Side-chain replacements in a nanobody against a DUF427 protein

A binder at this site on a DUF427 domain-containing protein from Actinomycetota faced a mixed surface. Its strands and loops placed aromatic rings among threonines and charged side chains, so nonpolar area had to be covered without leaving nearby polar groups short of partners. All structures and binding changes described here were predicted by computation, and none was measured.

Target sequence: MSSGHTVTIAPADAHVEVRLGDVVLADSRRALRLDETGLPPRYYVPKDDVRMDLLEPTTFHTTCPFKGQASYWSVEVAGTRHDGLAWAYETPIDGATDIAGHLSFYPDRAEVRVDGDAI

Starting nanobody (VHH) sequence: EVQLVESGGGLVQPGGSLRLSCTTSTSLSRFPNLGWYRQAPGKQRELVASIMIDGSTSYADSMKGRFTISRDNARNTVFLEMNNLTTEDTAVYYCNAIRIVGSVKAKDYWGQGTQVTVSS

In silico complex, binder last:
């Protein structure tokens, strides 16, 4: 690991809302903000604040050397399928353990708003 | 249909550098995983580097510190910056993109490859 790579996680202290069309997929004031070297901030929403009943787990996985194994979810809304638009690190490794039990959404594929501002 | 086109390969002296590019025919946001693989003569294709949907990168151990994967979403392009090359880096380099299909399937897309030759 390079000495220049960092992952920091803290409460976002913000209202995070994730929408896909007219459907709210997540609505939380308990999200975590993850900052990682060279990357835009990512918001991780606790599963209790996510419409997990609308999300379909997949068997696809990737591995980040700094956060661990990522799992992916798809959703079908109004007959349209959106594969892999959300991910989680279910067993995150050292430095990222706080995001266990949280999901993040790709803002290019879902509308993610932080205190009302689309990101 | 998704198409991947690699460029930037060529002949380089040991210690030299190259930057490979892979342009996709569709938005990079559709691929939870993008990567570079290589295949040297007589060897199996091996992972060089990957970049995930959240921007996270992963590298094979022998490439750490020498190679950097990155992407430019606006140009639908994935890059591999290769530095301090040795003759052991001689291979055909392939761009890979992975798309999730349903709950149990993933589809790999591959470019045709670009040759990198490191020779004195």
């Amino acid at each position: 690991m390079s000495s220049g790579h960092t992952v920091t996680i803290a409460p976002a202290d913000a209202h995070v809302e994730v929408r896909l069309g007219d459907v709210v997929l997540a609505d939380s004031r308990r999200a975590l903000r993850l900052d990682e070297t060279g990357l835009p901030p990512r918001y991780y929403v606790p599963k209790d604040d996510v419409r997990m009943d609308l999300l379909e787990p997949t068997t696809f996985h990737t591995t980040c050397p700094f956060k661990g194994q990522a799992s992916y979810w798809s959703v079908e809304v109004a007959g349209t399928r959106h594969d892999g638009l959300a991910w989680a690190y279910e067993t995150p490794i050292d430095g990222a353990t706080d995001i266990a039990g949280h999901l993040s959404f790709y803002p290019d594929r879902a509308e993610v708003r932080v205190d009302g501002d689309a990101i | 249909e998704v198409q991947l086109v690699e460029s930037g390969g060529g002949l380089v002296q040991p210690g030299g550098s190259l930057r490979l590019s892979c342009t996709t025919s569709t938005s990079l946001s559709r691929f939870p995983n993008l990567g570079w693989y290589r295949q040297a003569p007589g060897k199996q294709r091996e992972l060089v580097a990957s970049i995930m949907i959240d921007g996270s990168t992963s590298y094979a151990d022998s490439m750490k510190g020498r190679f950097t994967i990155s992407r430019d979403n606006a140009r639908n392009t994935v890059f591999l910056e290769m530095n301090n090359l040795t003759t052991e880096d001689t291979a055909v380099y392939y761009c890979n993109a992975i798309r999730i299909v349903g709950s149990v399937k993933a589809k790999d897309y591959w470019g045709q490859g670009t040759q990198v030759t490191v020779s004195s």

Residues were numbered sequentially along each chain, not by an antibody scheme. Every replacement was made in the nanobody, within its binding loops CDR1 to CDR3. Each variant was built on the running best and compared with it, and its replacements were discarded unless stated otherwise.

1. The first variant had phenylalanine in place of Pro32 (CDR1) and valine in place of Gly55 (CDR2). Pro32 had rested on target Phe60 and Tyr72, while Gly55 had grazed target Leu39. Together the replacements sharply lowered predicted affinity, and no reliable binding arrangement emerged. Crowding by the ring or loss of glycine's backbone freedom could have been responsible.

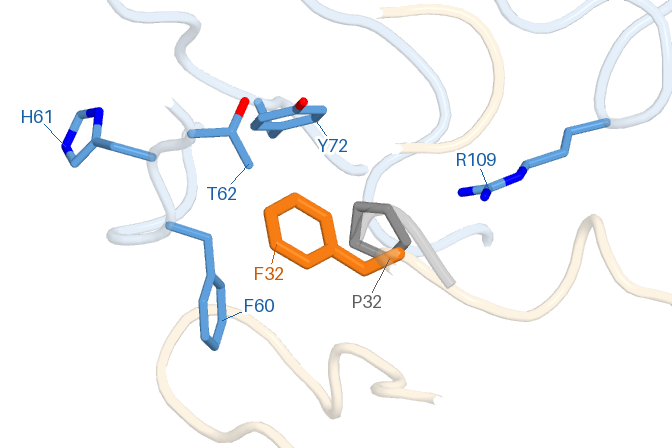
Phenylalanine (new side chain, orange) in place of Pro32 (old side chain, gray), with target Phe60, Thr62 and Tyr72 (blue). Only one of the repeated predictions is pictured each time, with dashes for its possible hydrogen bonds; the discussion ignores those that don't recur across predictions.

2. Lysine was put in place of Val101, a CDR3 residue in marginal contact with target Asp83. The modelled grip was far looser than before, and the nanobody could not be placed with confidence. The nearby carboxylate evidently did not make a positive charge welcome, although valine's slight contact did not explain so large a loss.

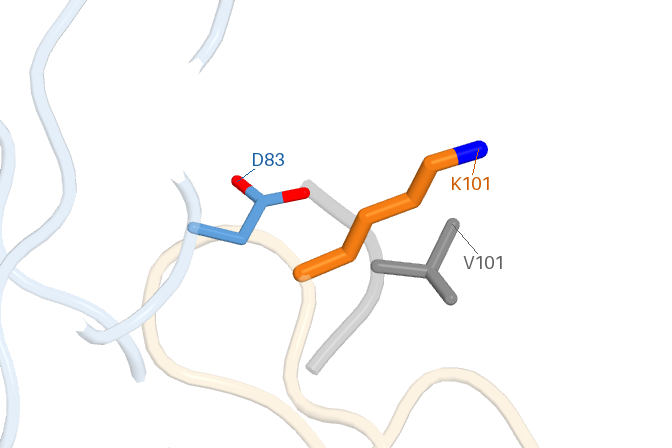
Lysine in place of Val101, overlaid on the earlier design's pose, with target Asp83.

3. This variant carried aspartate in place of Ser58 (CDR2), which had brushed target Thr63 and Pro65. Against the running best, predicted binding was about equivalent. The aspartate kept only a light touch on target Thr63, and its charge probably remained in water at the interface rim.

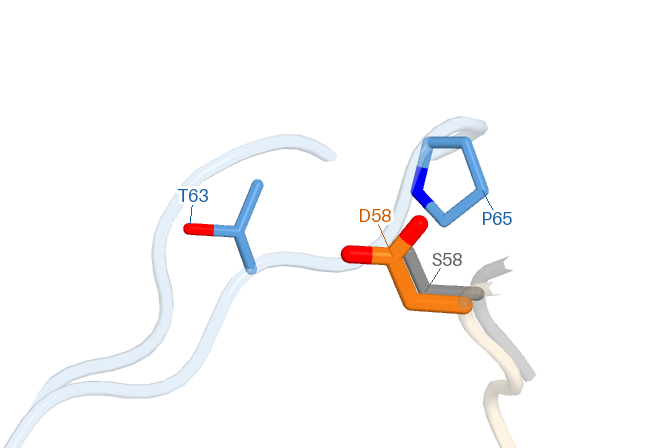
Aspartate in place of Ser58, with target Thr63 and Pro65.

4. Isoleucine stood in place of Val104 (CDR3), which had only just reached target Thr59. The predicted result was an essentially neutral change. Isoleucine made the same faint contact, suggesting that its extra carbon found nothing to cover.

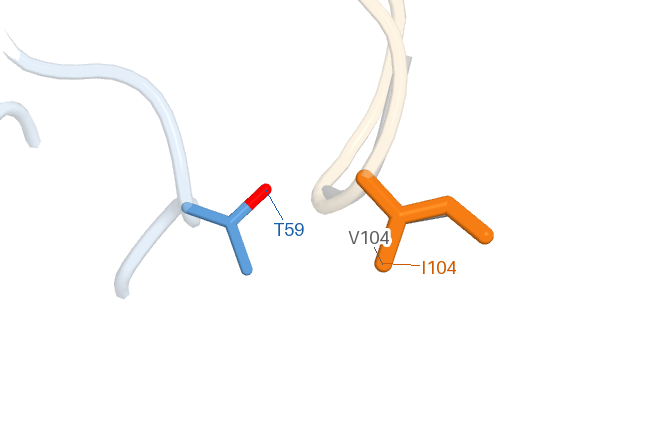
Isoleucine in place of Val104, with target Thr59.

5. Lysine was introduced in place of Ile100, the CDR3 residue nestled among target Thr58, Phe60, Tyr72 and Asp83. The nanobody was now expected to bind far less readily, and no credible complex was obtained. Burying a charge beside two aromatic rings probably cost more than the target's aspartate could repay.

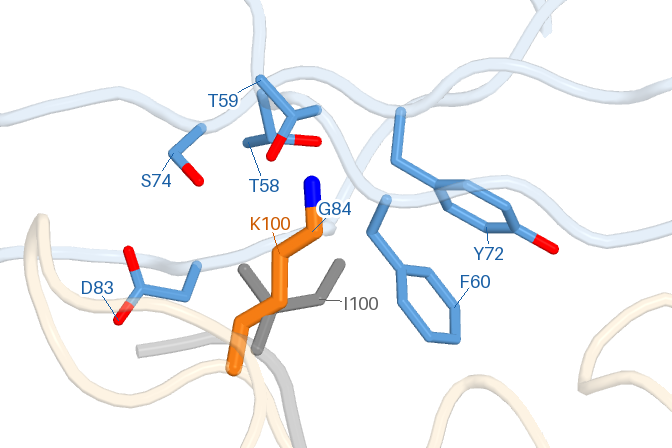
Lysine in place of Ile100, overlaid on the earlier design's pose, with target Thr58, Phe60, Tyr72 and Asp83.

6. The next variant had threonine in place of Val104, at the glancing contact with target Thr59. This replacement raised predicted affinity, and the variant became the running best. Threonine touched the same residue just as lightly, so the contacts did not explain the gain. A hydroxyl may have suited an exposed position better than the hydrocarbon of valine or isoleucine.

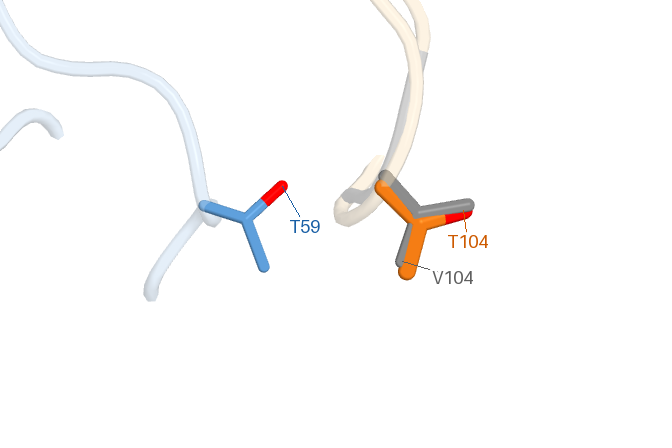
Threonine in place of Val104, with target Thr59.

7. Aspartate in place of Ser56 (CDR2) was combined with methionine in place of Gly102 (CDR3). Ser56 had lain against target Cys64 and hydrogen-bonded to target Lys67, while the Gly102 backbone had hydrogen-bonded to target Asp83. The computed hold was much looser, with no dependable binding geometry. Methionine may have distorted the loop, or aspartate may have fitted poorly in the serine's space.

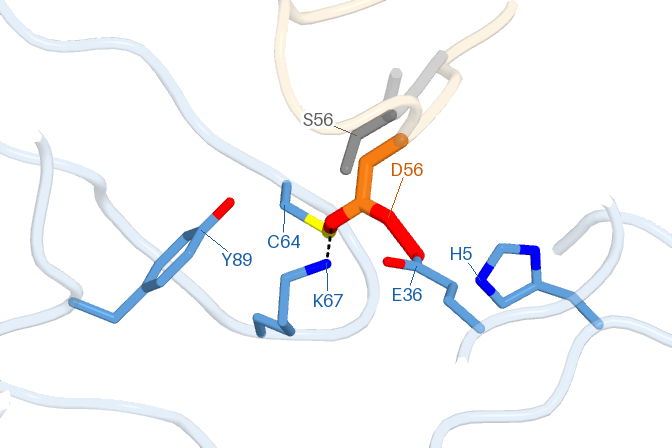
Aspartate in place of Ser56, with target Glu36, Cys64, Lys67 and Tyr89.

8. Leucine was put in place of Asn33 (CDR1), which had leaned on target Thr62. Compared with the running best, predicted binding was better, and Leu33 was carried forward with Thr104. Leucine kept the old contact and also reached target Phe60. A nonpolar side chain of similar size probably covered the ring better than the amide could.

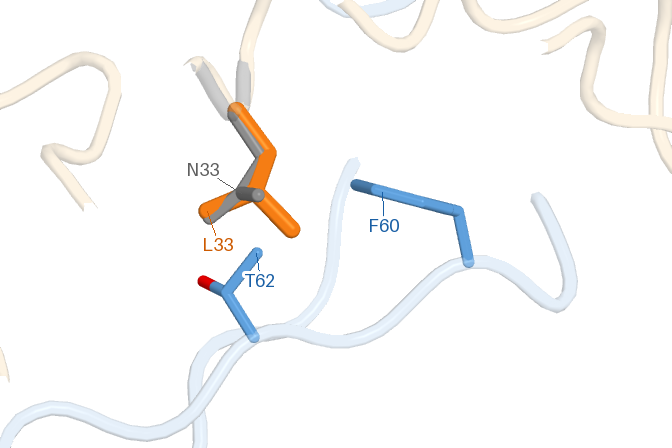
Leucine in place of Asn33, with target Phe60 and Thr62.

9. This variant had valine in place of Met52 (CDR2), which had stretched along target strand residues Thr62, Thr63 and Cys64. The prediction amounted to a setback. Valine retained only target Thr62, apparently being too short to follow the strand.

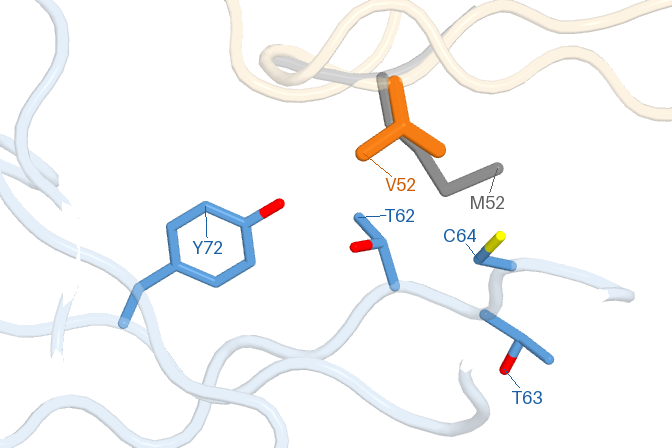
Valine in place of Met52, with target Thr62, Thr63 and Cys64.

10. Tryptophan in place of Pro32 accompanied glycine in place of Asp54 (CDR2). Pro32 had sat against target Phe60 and Tyr72. Asp54 had formed a salt bridge with target Lys67, a hydrogen bond to target Tyr89 and a backbone hydrogen bond to target Arg42, and had rested on target Trp87. So altered, the nanobody was predicted to bind much less readily and had no well-defined position on the target. Either the bulky indole or the loss of the carboxylate's interactions might have sufficed.

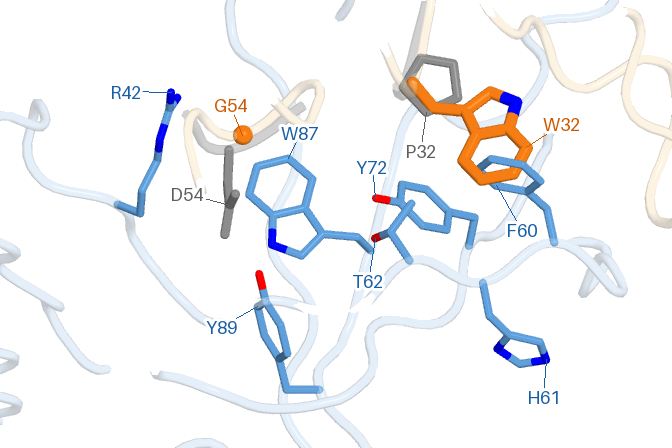
Glycine in place of Asp54 and tryptophan in place of Pro32, overlaid on the earlier design's pose, with target Arg42, Phe60, Tyr72, Trp87 and Tyr89.

11. Tyrosine stood in place of Ser103 (CDR3). In the running best, the serine had contacted and hydrogen-bonded to target Glu56, besides making backbone hydrogen bonds with target Thr59. The replacement lowered predicted affinity. Tyrosine still touched the glutamate and kept the backbone-to-backbone bond with the threonine, but the other hydrogen bonds disappeared. Its hydroxyl probably lay too far out to substitute for serine's.

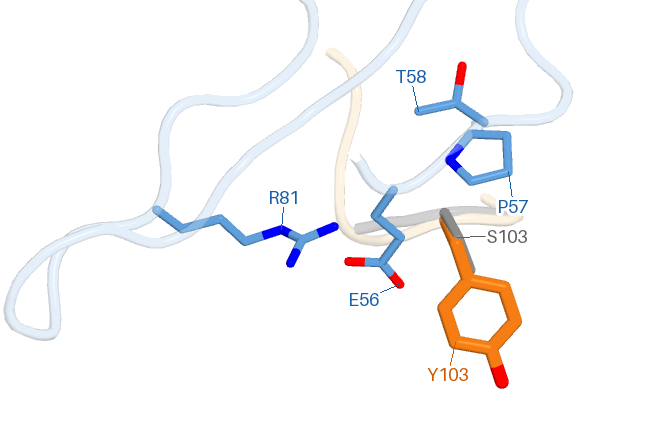
Tyrosine in place of Ser103, with target Glu56, Pro57, Thr58 and Arg81.

12. Tyrosine was introduced in place of Ile100, which had fitted against target Thr58, Phe60, Tyr72 and Asp83. The predicted grip was far weaker, and no trustworthy arrangement was found. Taken with the lysine variant, this suggested a space suited to a compact aliphatic group, with little tolerance for a large ring or a charge.

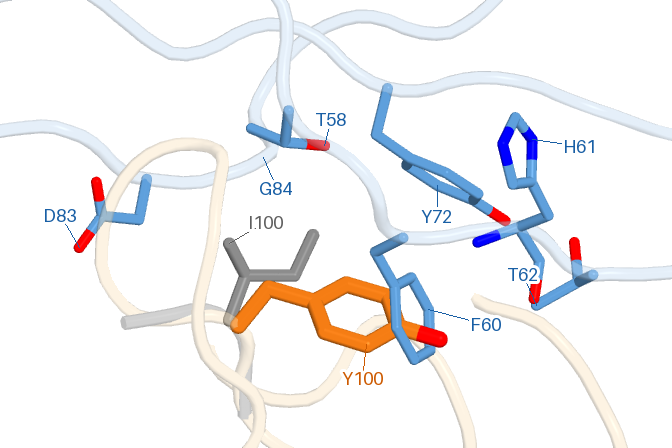
Tyrosine in place of Ile100, overlaid on the earlier design's pose, with target Thr58, Phe60, Tyr72 and Asp83.

13. Histidine in place of Met52 was paired with asparagine in place of Ser58. Met52 had covered target Thr62 to Cys64, and Ser58 had skimmed target Thr63 and Pro65. Relative to the running best, modelled binding was far worse. His52 contacted target Thr62 and Thr63, hydrogen-bonding to the former and to the backbone of the latter, but missed target Cys64. Asn58 made no lasting contact, and the nanobody's Leu33 lost target Phe60. The new bonds apparently did not offset the lost packing, though neither replacement was tested alone.

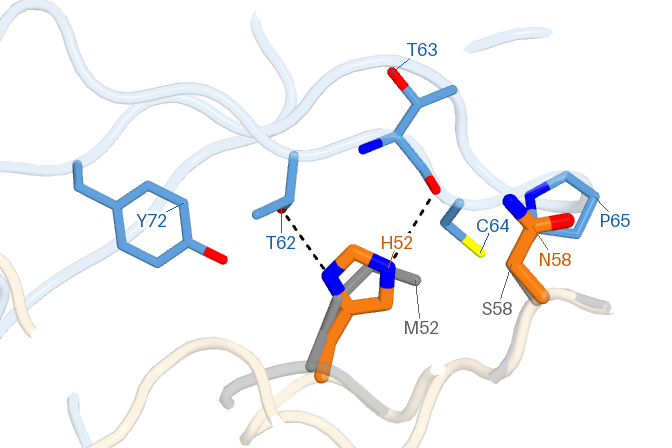
Histidine in place of Met52 and asparagine in place of Ser58, with target Thr62, Thr63, Cys64 and Pro65.

14. This variant combined aspartate in place of Ser58, which had lightly touched target Thr63 and Pro65, with asparagine in place of Ser103, which had hydrogen-bonded to target Glu56 and Thr59. The computed result was a large setback. Asp58 settled against target Pro65 and Asn103 preserved the serine's interactions, so the contacts offered no explanation. Because Asp58 alone had been neutral in an earlier background, Asn103 or the combination was the likelier cause.

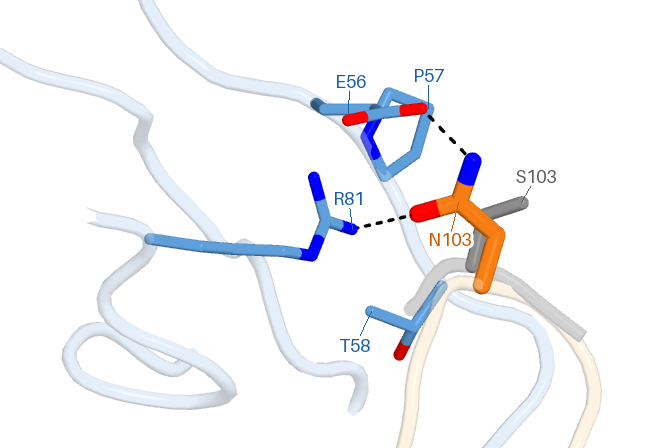
Asparagine in place of Ser103, with target Glu56, Pro57, Thr58 and Arg81.

15. Proline in place of Ser29 (CDR1) came with leucine in place of Ile53 (CDR2). Ser29 had contacted target Tyr106 and Arg109, and Ile53 had lain among target Tyr72, Trp87 and Tyr106. The nanobody was now predicted to bind more readily, and both replacements entered the running best. Pro29 added target Asp108 to the serine's partners, while Leu53 met the same rings as isoleucine. Proline may have stiffened its loop, or leucine may have fitted the rings better, but their contributions were not separated.

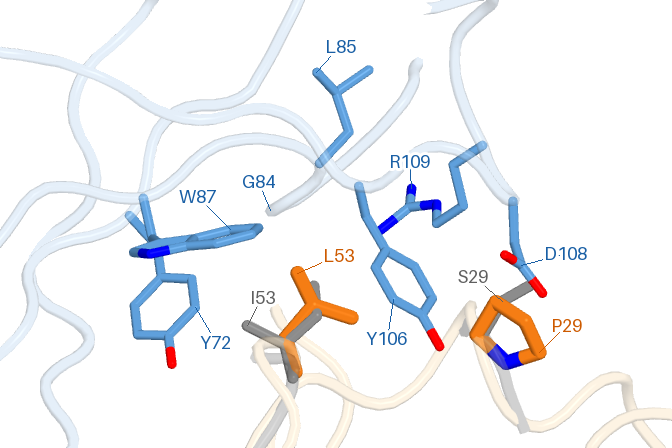
Leucine in place of Ile53 and proline in place of Ser29, with target Tyr72, Trp87, Tyr106, Asp108 and Arg109.

16. Asparagine was put in place of Gly102, and arginine in place of Ser103. The glycine backbone had hydrogen-bonded to target Asp83, and the serine to target Glu56 and Thr59. The pair greatly reduced predicted affinity and left the binding mode unresolved. Despite the acidic target residues near the arginine, this stretch of CDR3 may have needed small side chains to keep its shape.

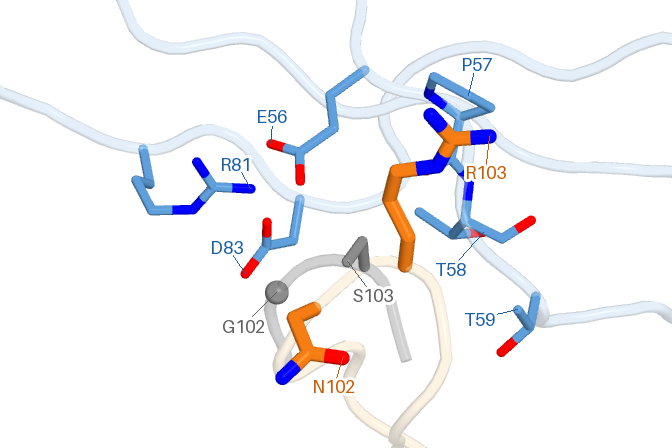
Arginine in place of Ser103 and asparagine in place of Gly102, overlaid on the earlier design's pose, with target Glu56, Thr59, Arg81 and Asp83.

17. Asparagine in place of Ser56 was joined by histidine in place of Gly102. The serine had engaged target Cys64 and Lys67, and the glycine target Asp83. The expected grip was far looser than before, and no convincing complex was modelled. Every variant lacking Gly102 had behaved this way, consistent with a backbone shape that favored glycine, although each also carried a second replacement.

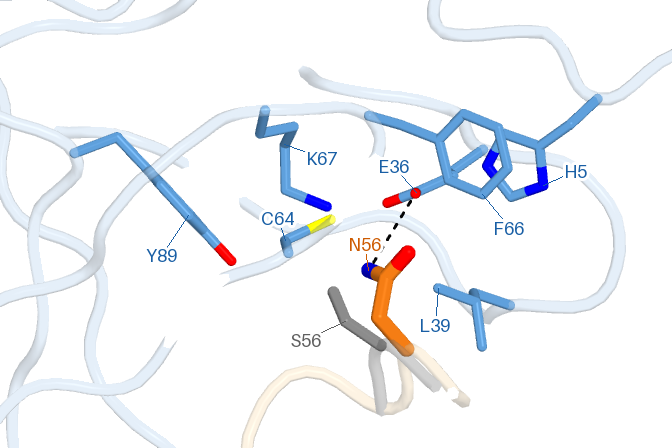
Asparagine in place of Ser56, with target Glu36, Cys64, Lys67 and Tyr89.

18. Alanine stood in place of Met52, which had spanned target Thr62, Thr63 and Cys64. Against the running best, predicted binding was worse. Alanine only grazed target Thr62 and Tyr72 and, like valine, probably left too much of the strand uncovered.

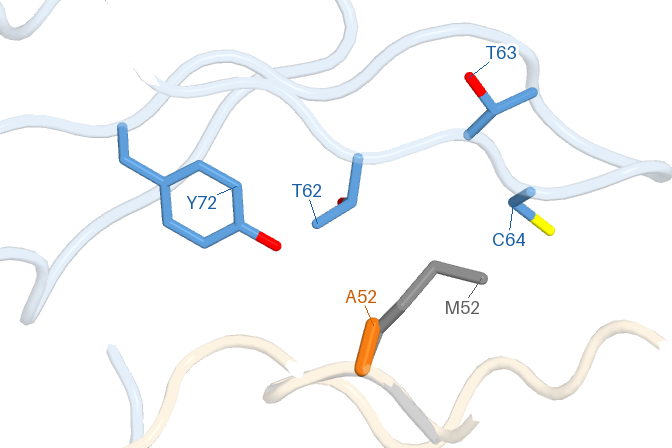
Alanine in place of Met52, with target Thr62, Thr63, Cys64 and Tyr72.

The best design overall was variant 15, with proline in place of Ser29, leucine in place of Asn33, leucine in place of Ile53 and threonine in place of Val104. Its predicted binding was far better than that of the starting nanobody, and its interface was modelled with moderate confidence.

Final nanobody sequence: EVQLVESGGGLVQPGGSLRLSCTTSTSLPRFPLLGWYRQAPGKQRELVASIMLDGSTSYADSMKGRFTISRDNARNTVFLEMNNLTTEDTAVYYCNAIRIVGSTKAKDYWGQGTQVTVSS

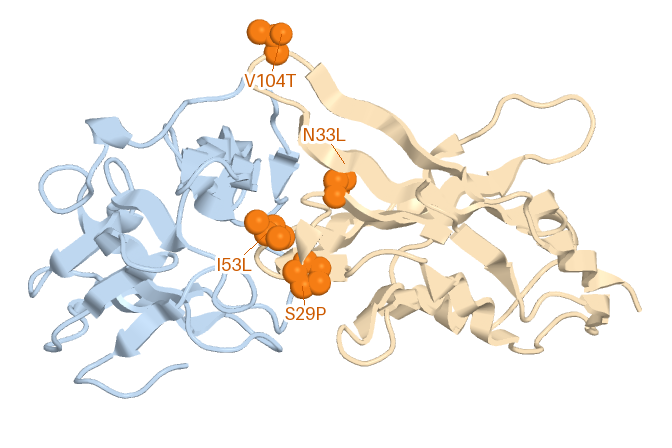
The whole final complex, with the target in pale blue, the nanobody in pale orange and the side chains that differ from the start as orange spheres.

The predictions favored a binder that covered the target's aromatic rings with compact nonpolar side chains. Nanobody Pro32, Leu33, Ile98, Ile100 and Ala106 gathered around target Phe60. Nanobody Leu53 met target Tyr72, Trp87 and Tyr106, and was favored jointly with Pro29. Along target Thr62 to Cys64, the long, flexible Met52 was preferred to shorter side chains.

The favored designs also kept a set of polar contacts. Nanobody Asp54 and Ser56 engaged target Lys67, the Gly102 backbone bonded to target Asp83, and the small Ser103 bonded to target Glu56 and Thr59. At the rim, nanobody position 104 did better with threonine than with valine or isoleucine, and position 58 tolerated aspartate as a single replacement.

The predictions argued against lysine at nanobody position 100 or 101, tyrosine at 100 or 103, and shortening of Met52. Large rings at position 32, changes to Asp54 or Ser56, and loss of Gly102 also looked unfavorable, but only on evidence from paired replacements. Neither a nearby opposite charge nor an added hydrogen bond was enough to ensure better predicted binding.